Interviewer: One leucine on a helix of the target touches three aromatic side chains of the starting nanobody. The target is a bacterial DUF2188 domain-containing protein, possibly just one domain of it.

The target sequence: MNRKVYDIAKGHDGEWKGTLRGASRPSVSAPTKAQALERTVEIAKNASLSQVVIHKENGVIQNERTYGADPRRFPG

The starting nanobody: QVQLQESGGGLVQPGGSLRLSCAASGDISSFFLMGWYRQSPGKQRELVATIDSDGETDHVYSVKGRFTISRENAKNAWYLQMNSLKPEDTGVYYCHAWDYDFRSSWGQGTQVTVSS

Backbone model:
């Protein structure tokens, strides 16, 4: 199954978007980074293999995490 | 893992002020996003405010101008200053953080009651 990659970034309208790469519309739109992150992580955890990439306002990647391919034997 | 403990809740009259504190058991430089949530009776938990590792803050519309989030790295803590409190601010307030491994940590909650 292909990896689903979601980018969380601030849109031109001032709202934070969680967007599946290749999609024409965001899956998540929220007024704050925290709300967008929370909702996007929920969606990503339901996929068999996914990645969430969170960006600062200036576009630089702040952090990223992969879900679904992370077996329960990993530390943490 | 890092544990979070809230303090500063209580009973206050409308128009009053409270300052909530969240103390972390470890170095808060391990978090990229720290925040406060609240849960009012009969409602789902909702975001109140956040502060990130760069010190940038967000507040939800209903609390802008009345609540201020801040942090103090030297004390491994962040705070919510709540002014001009209203009955609708009543609820259990939780501190929350995302670490750089995308693990989330929650406090146990502190009750805030705004009543005349």
């Amino acid at each position: 199954m292909n990896r689903k990659v979601y980018d969380i970034a601030k849109g031109h309208d001032g709202e934070w978007k969680g967007t599946l790469r290749g999609a024409s519309r965001p899956s998540v739109s929220a007024p704050t980074k925290a709300q967008a992150l929370e909702r996007t992580v929920e969606i990503a955890k339901n996929a068999s293999l996914s990645q969430v990439v969170i960006h600062k306002e200036n576009g630089v990647i702040q952090n990223e995490r992969t879900y679904g391919a992370d077996p329960r034997r990993f530390p943490g | 893992q890092v544990q979070l403990q809230e303090s500063g809740g209580g009973l206050v009259q409308p128009g009053g002020s409270l300052r909530l504190s969240c103390a972390a058991s470890g170095d808060i430089s391990s978090f990229f996003l720290m925040g406060w949530y609240r849960q009012s009776p009969g409602k789902q938990r909702e975001l109140v405010a956040t502060i990130d590792s760069d010190g940038e803050t967000d507040h939800v519309y209903s609390v802008k101008g009345r609540f201020t989030i801040s942090r103090e790295n030297a004390k491994n803590a962040w705070y919510l200053q709540m002014n001009s409190l209203k009955p609708e601010d009543t609820g259990v307030y939780y501190c929350h953080a995302w670490d750089y491994d995308f693990r989330s940590s929650w406090g146990q909650g502190t009750q805030v009651t705004v009543s005349s």

Where is that leucine?

Designer: It is the target's L37, beside the nanobody's F32, W98 and F102, numbering sequentially along each chain. All structures and binding effects here are computed, not measured. Each mutant changes the nanobody and is compared with the incumbent, the best design so far.

Interviewer: L33 in CDR1 rests against the target's A34. What does L33F do?

Designer: It ranks worse, and no reliable binding pose emerges. The ring may be too bulky this close to the helix.

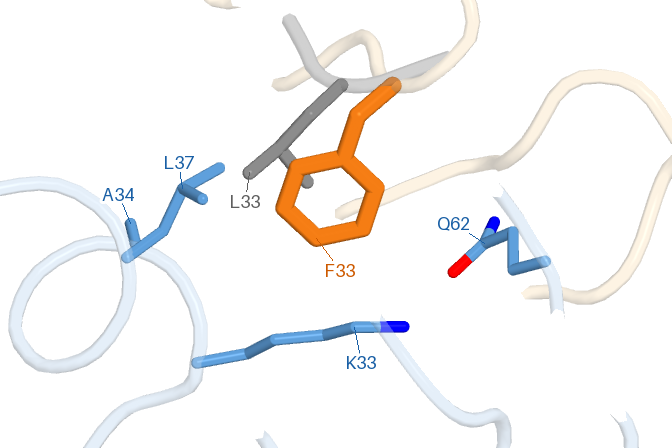
L33F near the target's K33, A34, L37 and Q62, with the old side chain gray, the new one orange and target residues blue. Only one of the repeated predictions is pictured each time, with dashes for its possible hydrogen bonds; some don't hold up in repeat predictions, and the text doesn't count them.

Interviewer: W98 in CDR3 covers the target's L37, E38 and V41. And W98L?

Designer: That is computed to be unfavorable, with the placement uncertain. Leucine probably covers too little of the helix.

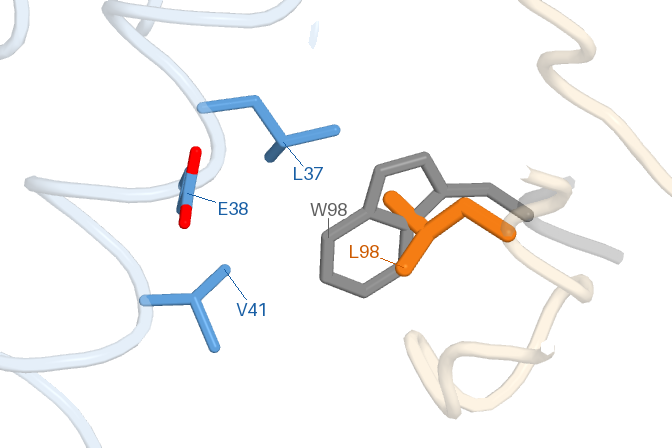
W98L beside the target's L37, E38 and V41.

Interviewer: S53P and Y100N come together. S53 in CDR2 grazes the target's Q62, and Y100 in CDR3 makes a backbone hydrogen bond to its N63.

Designer: The pair ranks better and becomes the incumbent. P53 still only grazes Q62, while N100 keeps the backbone bond and adds another to N63. The nanobody's F32 gains a backbone hydrogen bond to Q62, and its D58 bonds to the backbone of the target's K33. This mutant alone cannot divide the credit.

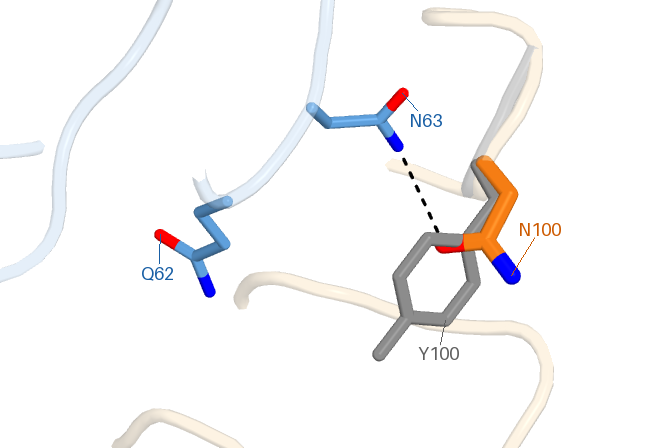
Y100N beside the target's Q62 and N63.

Interviewer: F102 in CDR3 lies against the target's L37, V41, V52, N63, E64 and R65. How does F102E fare?

Designer: It ranks worse. Glutamate touches R65 and hydrogen-bonds to the target's Y67, but leaves the nonpolar residues, which is the likely cost. The nanobody's D52 also switches its salt bridge from K33 to K56, and W98 trades V41 for A34.

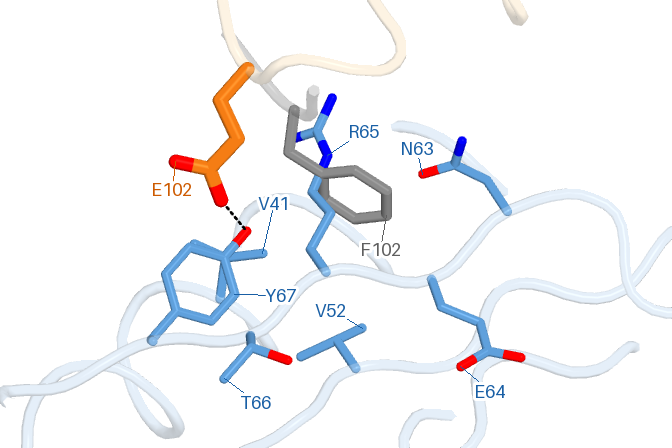
F102E among the target's V41, V52, N63, E64, R65, T66 and Y67.

Interviewer: N100 has those hydrogen bonds to the target's N63. What about N100S?

Designer: The ranking is about level, so the incumbent stays. Serine only brushes N63 and E64, suggesting that the bonds are dispensable.

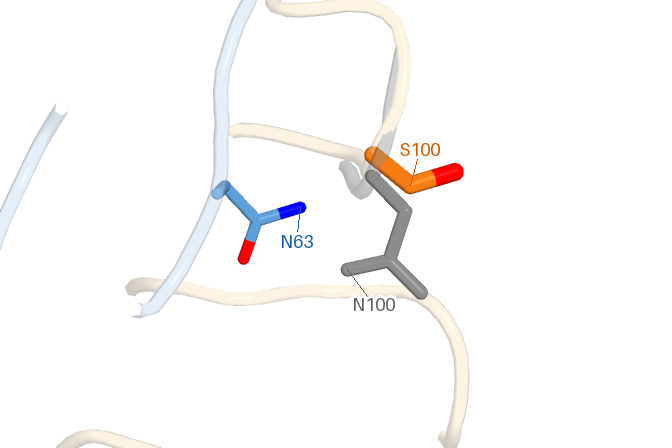
N100S beside the target's N63.

Interviewer: D54 in CDR2 forms a salt bridge with the target's K56. What happens with D54N?

Designer: It is computed to be unfavorable, and the pose is unresolved. Asparagine keeps the size but drops the charge, so the attraction to lysine probably matters.

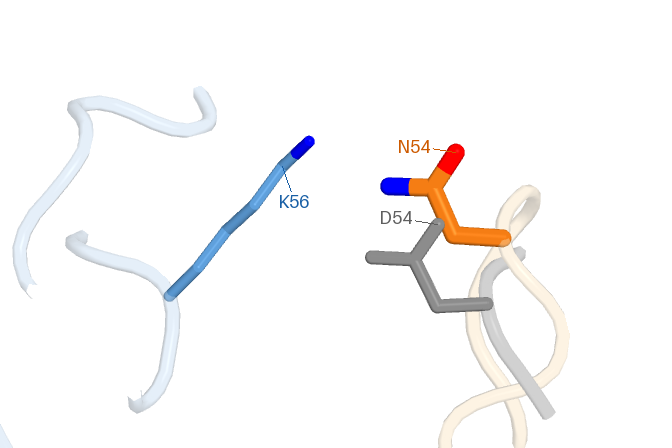
D54N beside the target's K56.

Interviewer: Back to L33, against the target's A34. What about L33Y?

Designer: This mutant ranks far worse and finds no dependable pose. As with phenylalanine, crowding is a plausible cause.

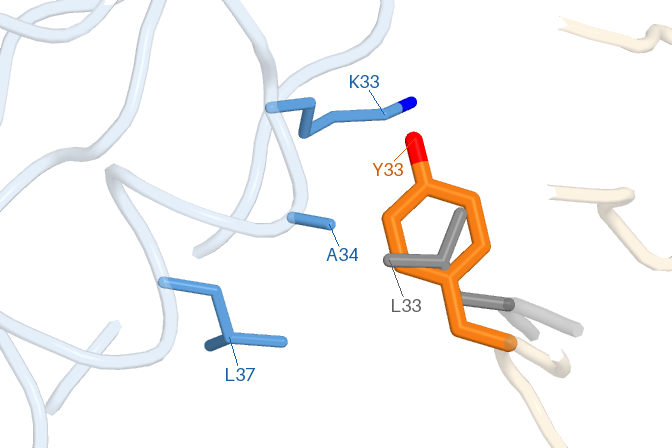
L33Y near the target's K33, A34 and L37.

Interviewer: E56 in CDR2 touches the target's E57, one negative charge beside another. And E56G?

Designer: It is computed to be roughly neutral and is not kept. Glycine makes no lasting contact, so relief from repulsion may cancel against lost packing.

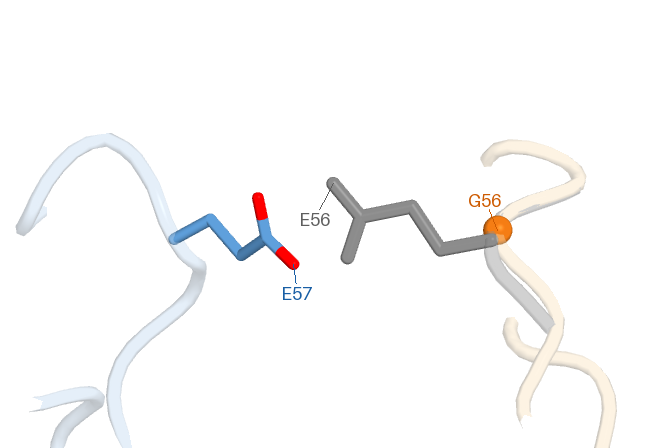
E56G beside the target's E57.

Interviewer: D99 in CDR3 has no consistent contact with the target. What does D99S do?

Designer: It is computed to be favorable, giving a new incumbent. Serine makes no stable contact either, and the nanobody's framework Y37 stops packing against the target's E38. The contacts don't explain the gain.

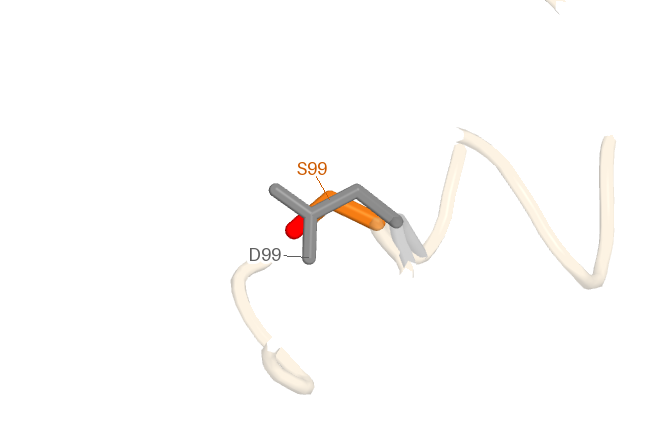
D99S, with no target residue close enough to draw.

Interviewer: In this incumbent, D54 both packs against the target's K56 and forms the salt bridge. How does D54N do here?

Designer: It ranks far worse, again without a trustworthy pose. Two backgrounds now point to a need for the charge.

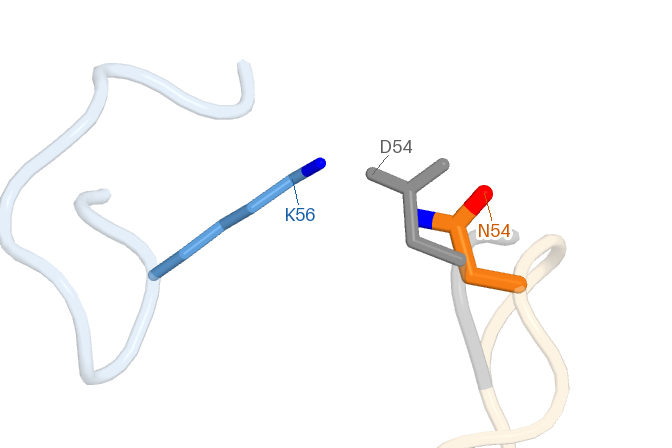
D54N next to the target's K56.

Interviewer: F32 in CDR1 contacts the target's L37, I54 and N63, with a backbone hydrogen bond to Q62. What about F32Q?

Designer: That is computed to be strongly unfavorable, and no convincing pose forms. A flexible polar side chain presumably fits leucine and isoleucine poorly.

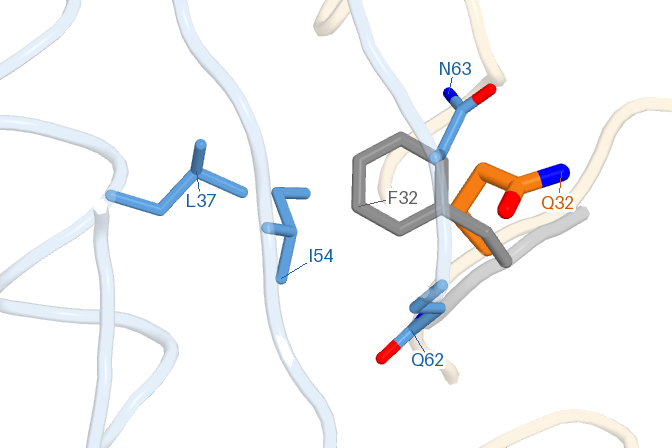
F32Q among the target's L37, I54, Q62 and N63.

Interviewer: N100Y restores the starting residue, replacing the asparagine that hydrogen-bonds to the target's N63. The result?

Designer: The reversion ranks worse. Tyrosine keeps the backbone bond but replaces the additional one with packing, and the nanobody's D52 gains a bond to Q62. This isolates a benefit of asparagine over tyrosine. Since serine does about as well as asparagine, compactness may matter more than the extra bond.

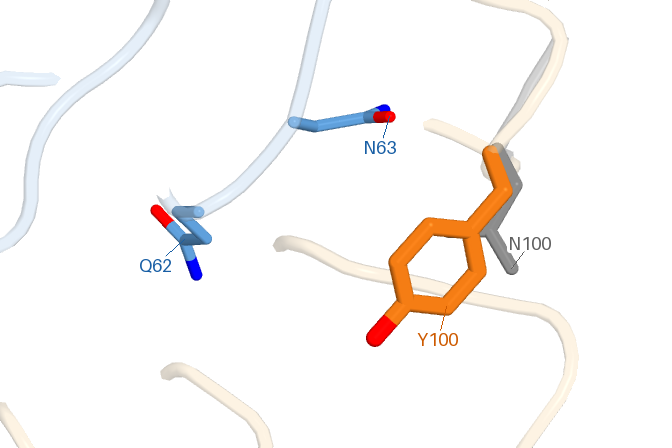
N100Y beside the target's Q62 and N63.

Interviewer: F102 spans the target's L37, V41, V52 and the stretch from N63 to R65. What does F102Q do?

Designer: It is computed to be unfavorable. Glutamine hydrogen-bonds to N63, Y67 and the V52 backbone and touches R65, while the nanobody's D52 bonds to Q62. With both polar replacements losing, hydrogen bonds seem a poor exchange for the ring's nonpolar packing.

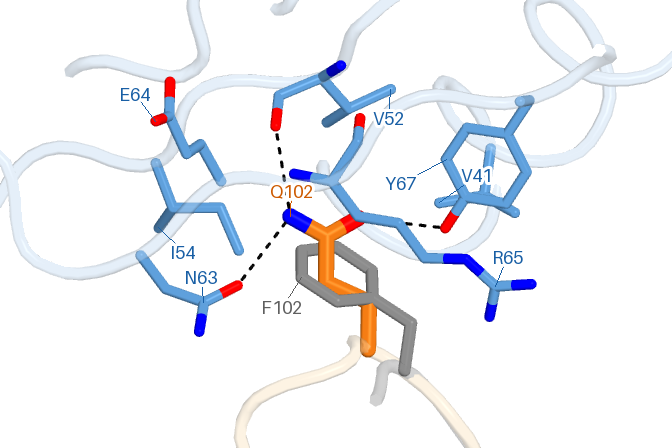
F102Q among the target's V41, V52, I54, N63, E64, R65 and Y67.

Interviewer: And F32W, where phenylalanine meets the target's L37, I54, Q62 and N63?

Designer: It ranks far worse, with no credible placement. Tryptophan is aromatic but larger, so this spot appears to select for shape as well as nonpolar character.

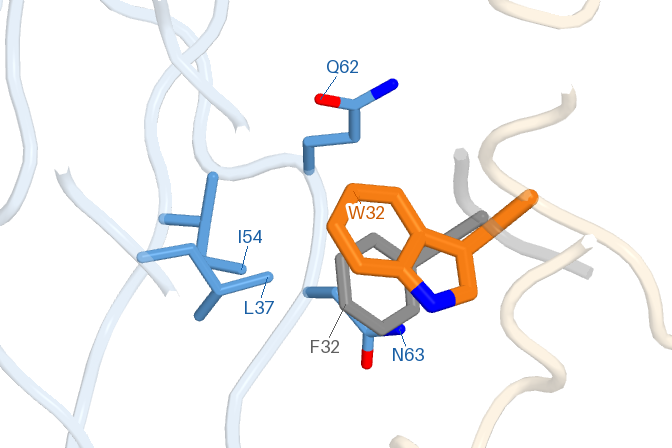
F32W among the target's L37, I54, Q62 and N63.

Interviewer: D54E comes with E56H. D54 pairs with the target's K56. In this incumbent, E56 forms a salt bridge with K33, touches K56 and E57, and bonds to E57's backbone despite their like charges.

Designer: Together they rank worse. E54 keeps the salt bridge to K56, but H56 holds no lasting contact. The nanobody's F32 loses its contacts with Q62 and N63, and D58 loses its bond to K33. Those losses may explain the drop, but neither mutation can be singled out.

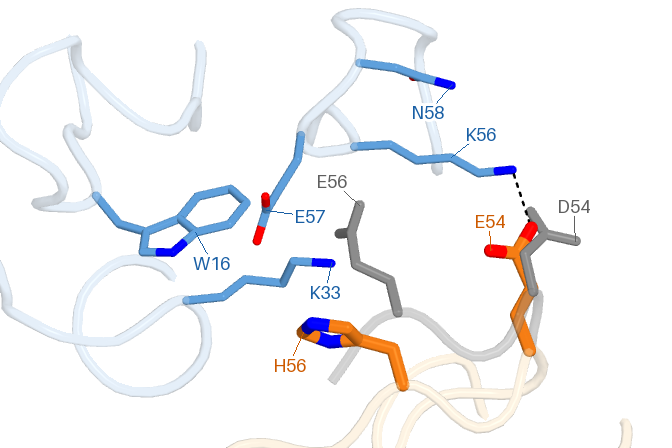
D54E and E56H near the target's W16, K33, K56, E57 and N58.

Interviewer: What about L33R, replacing the leucine that rests on the target's A34?

Designer: The mutation is computed to be strongly unfavorable, leaving the pose in doubt. Like both rings, arginine is larger than leucine, and it may also be repelled by the target's K33.

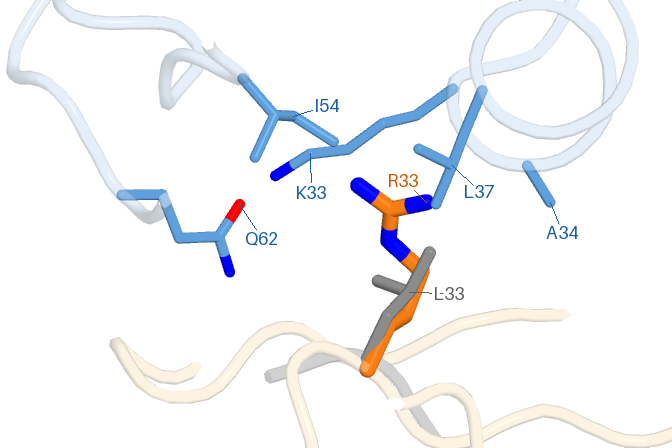
L33R laid onto the earlier design's pose, near the target's K33, A34, L37, I54 and Q62.

Interviewer: T50 in CDR2 only skims the target's A34. What does T50N do?

Designer: It ranks far better and becomes the incumbent. Asparagine packs against A34 and hydrogen-bonds to the backbone of K33 and A34. Backbone groups at the start of a helix often lack partners, which may explain the gain. Elsewhere, the nanobody's F32 gains packing on Q62, though D58 nears the like-charged E57. E56 loses its salt bridge to K33, N100 its extra bond to N63, and F102 its contact with L37.

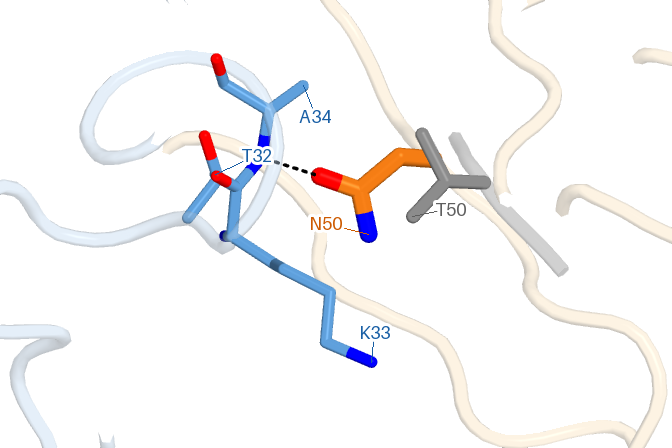
T50N beside the target's T32, K33 and A34.

Interviewer: Which design is best overall?

Designer: The one carrying T50N, S53P, D99S and Y100N. It ranks far better than the start, though its predicted interface is only moderately confident.

Its sequence: QVQLQESGGGLVQPGGSLRLSCAASGDISSFFLMGWYRQSPGKQRELVANIDPDGETDHVYSVKGRFTISRENAKNAWYLQMNSLKPEDTGVYYCHAWSNDFRSSWGQGTQVTVSS

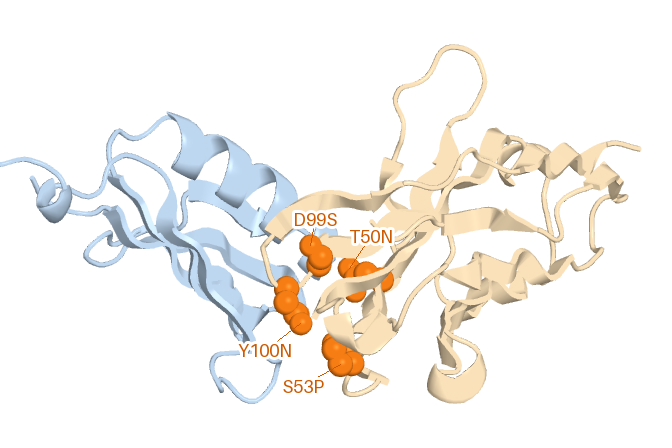
The final complex, with the target pale blue, the nanobody pale orange and side chains that differ from the start as orange spheres.

Interviewer: So what does this target want from a binder?

Designer: The predictions favor aromatic cover for its nonpolar patch: the nanobody's F32 on L37 and I54, W98 on L37, E38 and V41, and F102 on V41 and the strand from N63 to R65. At the start of the target's helix, they favor a modest leucine at nanobody position 33 and an asparagine at 50 to bond to the backbone. They also favor a negative charge at 54 facing the target's K56, a small polar residue at 100 and, for unclear reasons, serine over aspartate at 99. The nanobody's D52 pairs with K33 and its framework L47 packs against T32, A34 and Q35, though neither is varied.

The changes to avoid, by these predictions, are larger residues at 33, glutamine or tryptophan at 32, leucine at 98, polar replacements at 102 and loss of the charge at 54.